The target was 6-pyruvoyl tetrahydropterin synthase from Halobacteria, an enzyme of pterin biosynthesis.

Target sequence: MRRGPPSPSSRGAPDPVGCRRTRATEADAARDAVSGGRRSRRRRGGSRGGHAFDRSVRGEPVYTVRVSRRFIAQHFLTVPDPGPEGELHSHRFEVDVAVAGPELNEHDYLVDIDELAGRVDELVDEYADATLNDRPRFEGYNPSVERFARVFCERLLEGIGTDGIETATVTMWEDEAAAASYETAVGE

Starting minibinder: FPPPTDEELFLSAFRQIRRYIREYRRLLAEGMSEEEAREWATTRIERLLRGLPGPVAERAYREAVRAA

This is the structural model for those sequences.
Amino acid sequence: MRRGPPSPSSRGAPDPVGCRRTRATEADAARDAVSGGRRSRRRRGGSRGGHAFDRSVRGEPVYTVRVSRRFIAQHFLTVPDPGPEGELHSHRFEVDVAVAGPELNEHDYLVDIDELAGRVDELVDEYADATLNDRPRFEGYNPSVERFARVFCERLLEGIGTDGIETATVTMWEDEAAAASYETAVGE
Amino acid sequence: FPPPTDEELFLSAFRQIRRYIREYRRLLAEGMSEEEAREWATTRIERLLRGLPGPVAERAYREAVRAA
Repeated sequence: MRRGPPSPSSRGAPDPVGCRRTRATEADAARDAVSGGRRSRRRRGGSRGGHAFDRSVRGEPVYTVRVSRRFIAQHFLTVPDPGPEGELHSHRFEVDVAVAGPELNEHDYLVDIDELAGRVDELVDEYADATLNDRPRFEGYNPSVERFARVFCERLLEGIGTDGIETATVTMWEDEAAAASYETAVGE
Repeated sequence: FPPPTDEELFLSAFRQIRRYIREYRRLLAEGMSEEEAREWATTRIERLLRGLPGPVAERAYREAVRAA
């Protein structure tokens, strides 16, 4: 056989090695990254429509921009006695991202939707075709859909301009019937 | 929306195994012992394959190794 490859279906052939723990500082970093999501205030204190109106006083409607993507990823749950969910399995996830704010800029945009979509695509490319348990922000955590929504939202906000955005919401669907959402104030 | 098809599962697993093989090589180059790097990679690859339909798993592993 010209392609007499090693028995590729033989999972026992490689010698065992066990030193992912020497690179396990990501679990500690995940804790730090969660606590490091510091926002002390809104990035913009005022309106761009010629009025510095405080939206929190009036409860008025806001503009919302949404981006959605679908991708395949894998995870296994790490709770005690997880049952079948403790085995690695695949989902087609749908991530729905919504950002909202009270005012448009001088071009009548809340946000550059191409910039938002580009950031979402970057994150989808990172998590697509991957096991969440191995990703830096998930080390030390149960990679539940709730945790995934939070991680996605936090990383989304790290990579976009947030002027005029007051809230961000990420909803992560793991199938047609079940989702979790994470919503956070931006700039607070 | 529907669950992944077998072809989608294959492509996803193939890409992921290729990434594990690349990481294995990088870990060796950074000075990790062969034993440690191999266990890191085989643990992850075996877990992934166990979560797939048998024919999909076999194909994904075979094709990913061949592409190496």

The site comprised target strand residues, including I72, Q74 and R92, flanked by loops bearing L88, D129 and E176, with D134 on a helix. All structures and binding effects described here were computed, and none was measured. Each mutant was made from the incumbent, the best binder so far, and compared with it.

The first mutant was R15M/R47K. Binder R15 formed a salt bridge with target D129, and binder R47 lay against target F76 and L88. The pair was predicted to lower affinity sharply. No reliable complex emerged, perhaps because methionine cannot pair with a carboxylate and lysine lacks arginine's flat face for packing.

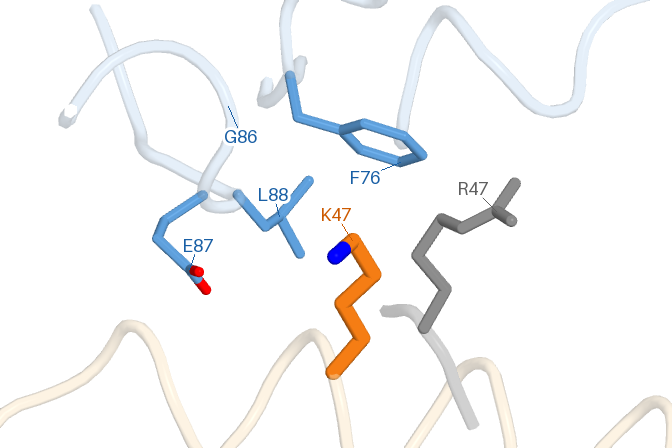
R47K is shown near target F76, E87 and L88, with the old side chain gray, the new one orange and target residues blue. In every panel, a dashed line is a polar contact in that particular model; the text follows the consensus of the predictions, so the two can differ.

In P2D/Y20K, the binder's P2 backbone had hydrogen-bonded to target R92, and its Y20 to target T131 and D134. In the prediction, this looked like a step backward. The backbone bond survived and K20 paired with target D134, but the T131 bond disappeared and binder L48 left target Q74. The new salt bridge apparently could not compensate.

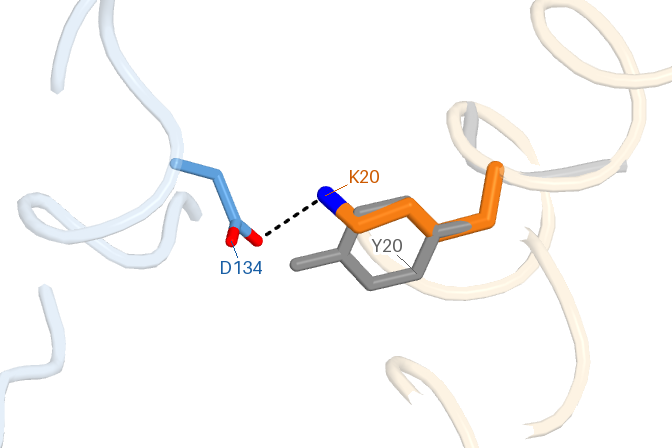
Y20K is shown with target D134, the old binder overlaid on the new pose.

F1N/A13N replaced a binder phenylalanine resting against target R70, W173 and the strand around R92, and an alanine without lasting contacts. By the model's account, the pair likely enhanced binding, and it became the incumbent. N1 hydrogen-bonded to the target backbone at R92 and E176, while N13 touched target Q74 and bonded to S90. These bonds may have outweighed the lost aromatic packing and binder Q16's lost bond to target Q74.

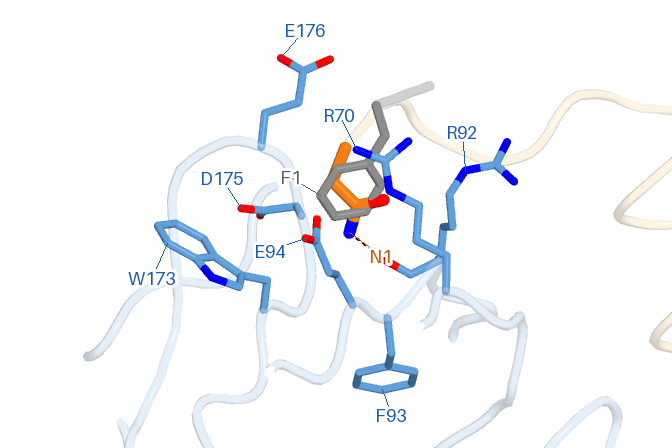
F1N is shown among target R70, R92, W173, D175 and E176.

Q16L/L48V altered binder Q16, which touched target A130 and bonded to the T131 backbone, and binder L48, which contacted target Q74 and L88. The model suggested better recognition of the target, and both changes were kept. L16 now lay against target Q74 and A130, while V48 retained only L88. The smaller valine may have made room for L16 beside Q74.

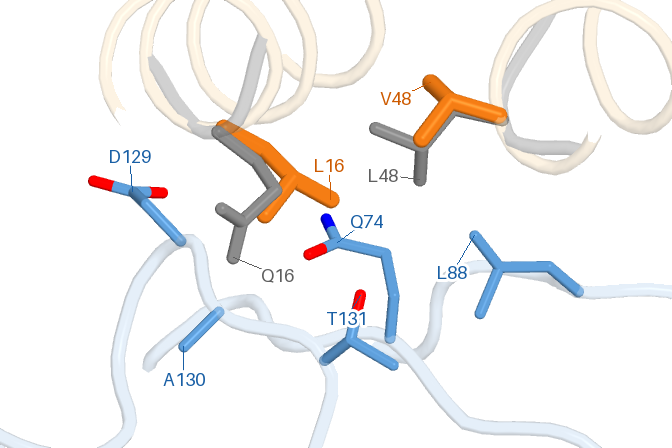
Q16L/L48V is shown with target Q74, L88 and A130, the old binder overlaid on the new pose.

E8F/E39K changed binder E8, which touched target I72 and formed a salt bridge with R92, and binder E39, which had no regular partner. Per the model, affinity probably fell steeply. F8 touched both target residues but could not pair charges, and binder P2 and P4 lost their holds on target R92 and I72, respectively. The salt bridge had plausibly steadied the binder's N-terminal loop.

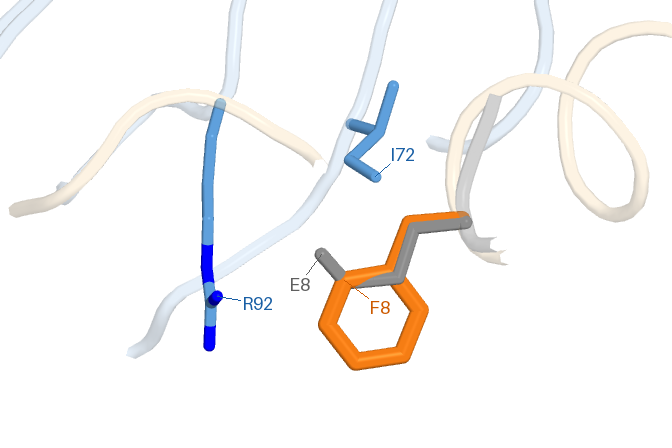
E8F is shown with target I72 and R92, the old binder overlaid on the new pose.

R44N/R47M replaced the binder arginines that paired with target D134 and covered target F76 and L88. This variant was classed as strongly affinity-lowering in the prediction and yielded no dependable pose. Asparagine is too short and uncharged to imitate R44. Both R47 replacements had now fared badly, although each accompanied the removal of a salt bridge.

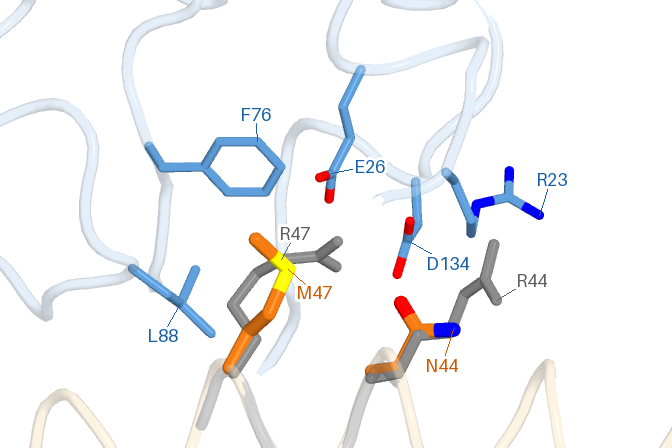
R44N/R47M is overlaid on the earlier pose, with target F76, L88 and D134.

P2N/Y20T revisited binder P2, bound to target R92, and binder Y20, bonded to target T131 and D134. The computed result looked like a wash, and the incumbent stayed. N2 kept the backbone bond, while T20 made no persistent contact. The tyrosine's bonds thus seemed dispensable, so the earlier P2D/Y20K setback may have come from the introduced charges.

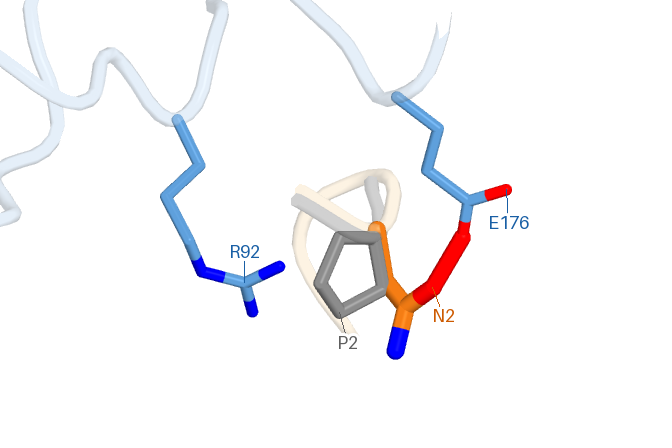
P2N is shown with target R92 and E176, the old binder overlaid on the new pose.

In E46P/G51K, binder E46 had lacked a steady partner and binder G51 had only grazed target L88. According to the model, the pair likely had little effect on binding and was not retained. K51 touched target L88 and bonded to Q74 and S90, but binder S12 lost its bond to Q74. Gains and losses may have cancelled, and proline may have strained the helix.

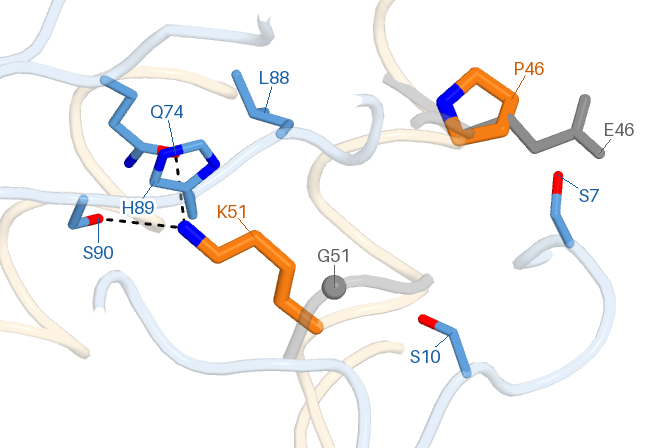
E46P/G51K is shown with target Q74, L88 and S90, the old binder overlaid on the new pose.

N13G/L16V shortened binder N13, which touched target Q74 and bonded to S90, and binder L16, which lay against target Q74 and A130. The model suggested greatly hindered recognition. G13 scarcely reached Q74, V16 contacted D129 and A130 instead, and binder R19 approached the like-charged target R135. Uncovering Q74 probably hurt, and both new residues favor helices poorly.

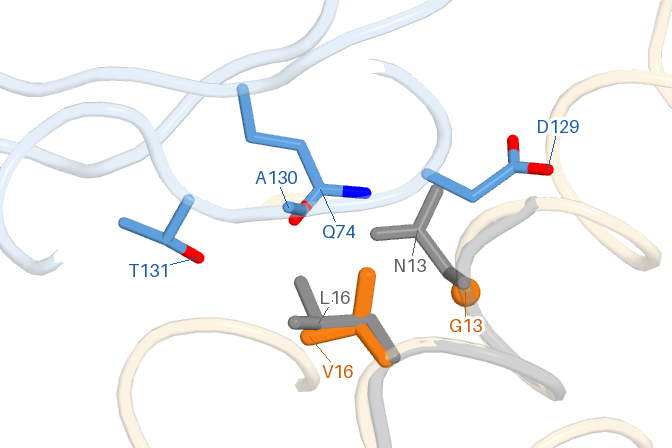
N13G/L16V is shown with target Q74, D129 and A130, the old binder overlaid on the new pose.

S12Y/N13Y changed binder S12, which touched target I72 and bonded to Q74 and D129, along with N13, the partner of target S90. Predicted affinity dropped markedly, and no credible complex formed. Adjacent aromatic rings were probably too bulky for this close, polar contact.

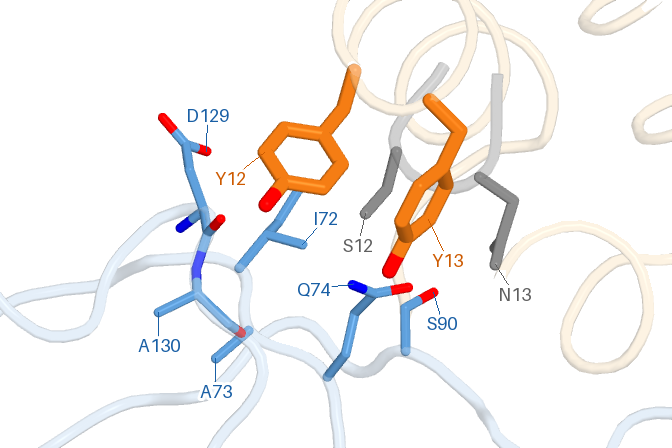
S12Y/N13Y is shown among target I72, Q74, S90 and D129.

S12R/E46M replaced the same binder serine, beside target Q74 and D129, and the unengaged binder E46. The prediction marked this variant as strongly affinity-lowering, again without a trustworthy pose. Arginine might have complemented target D129, but the two S12 mutants together suggested that space mattered more than charge.

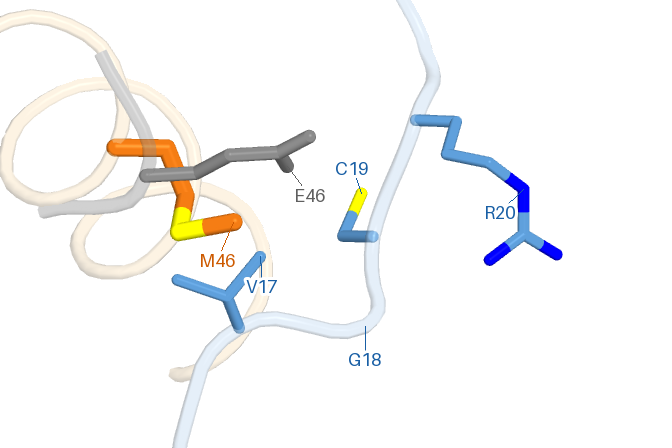
E46M is overlaid on the earlier pose, near target V17, G18, C19 and R20.

N1V/L49M altered binder N1, bonded to the target backbone at R92 and E176, and binder L49, which had no consistent contact. In the model this looked like an even trade, leaving the incumbent in place. V1 lost the R92 bond but lay against target R70 and E94 and made backbone bonds to D175 and E176. Main-chain bonding could explain why either side chain served.

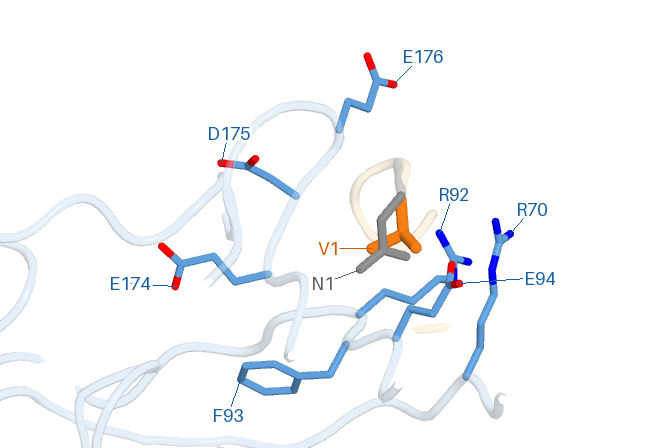
N1V is shown with target R70, R92, D175 and E176, the old binder overlaid on the new pose.

R25L/V48L changed binder R25, which had no stable target contact, and binder V48, which touched target L88. By the model's account, binding was likely much diminished, and no convincing pose was found. Leucine had been tolerated at position 48 alongside Q16, so it may have crowded L16, though R25L could also have been responsible.

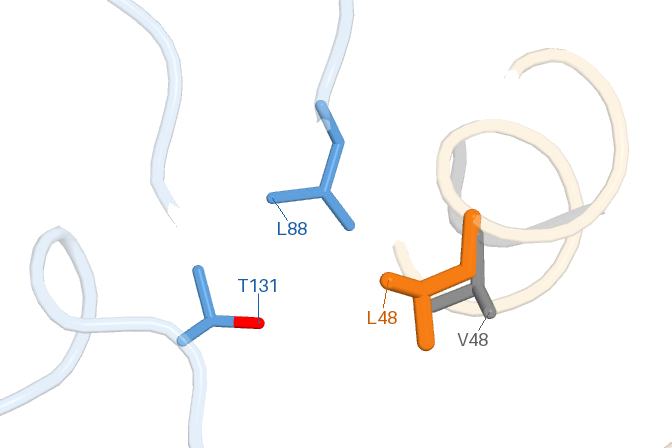
V48L is overlaid on the earlier pose, with target L88 and T131.

L16V/Y24L replaced binder L16, against target Q74 and A130, and binder Y24, which made no lasting contact. The model suggested far poorer recognition. V16 again contacted target D129 and A130 but not Q74. The repetition pointed to a need for leucine's reach, although L16V was never tested alone.

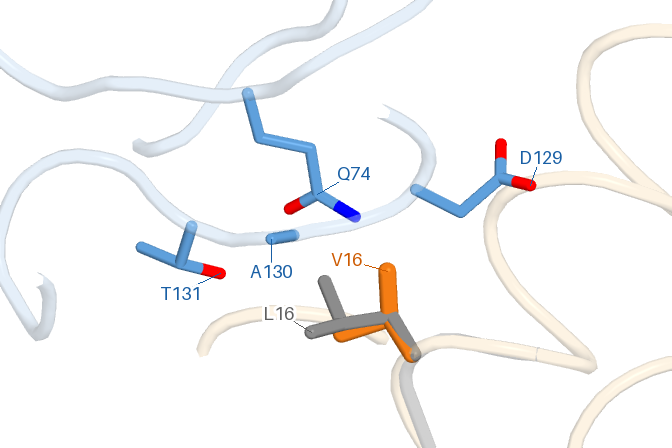
L16V is shown with target Q74, D129 and A130, the old binder overlaid on the new pose.

P4I/A41V changed binder P4, which rested on target I72, H91 and R92, and binder A41, which had no steady partner. Per the model, the pair probably boosted affinity, and it became the incumbent. I4 kept those contacts and added target S90, while binder P2 reached target R70 and P3 reached E176. V41 remained unengaged, so fuller packing by isoleucine was the likelier, though unproven, explanation.

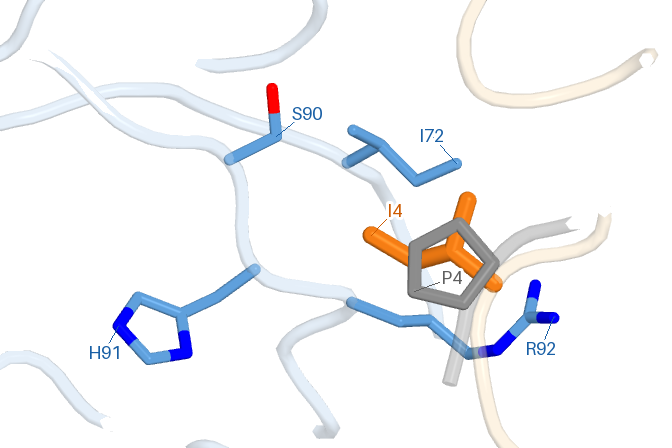
P4I is shown with target I72, S90, H91 and R92, the old binder overlaid on the new pose.

This mutant was the best overall, carrying F1N/P4I/A13N/Q16L/A41V/L48V. It had a confidently modelled interface and far better predicted binding than the starting binder.

Final sequence: NPPITDEELFLSNFRLIRRYIREYRRLLAEGMSEEEAREWVTTRIERVLRGLPGPVAERAYREAVRAA

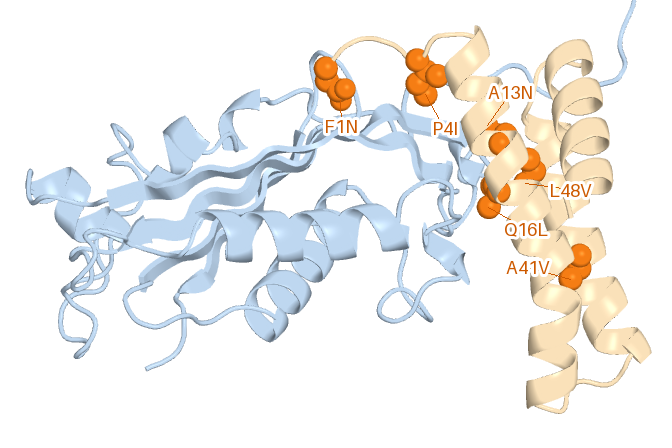
The final complex is shown with the target pale blue, the binder pale orange and side chains differing from the start as orange spheres.

The predictions favored a binder whose N-terminal backbone bonded to target R92, with asparagine or valine at position 1, isoleucine at 4 against target I72, and glutamate at 8 pairing with R92. Around target Q74 and S90, they favored small polar residues at binder positions 12 and 13, leucine at 16, and valine at 48 against target L88. They also favored keeping binder R15 and R44 opposite target D129 and D134, and binder R47 over target F76 and L88. Because changes came in pairs, each preference remained an inference, but the things to avoid appeared to be bulk at position 12, shortening at 16, leucine at both 16 and 48, and removal of those salt bridges.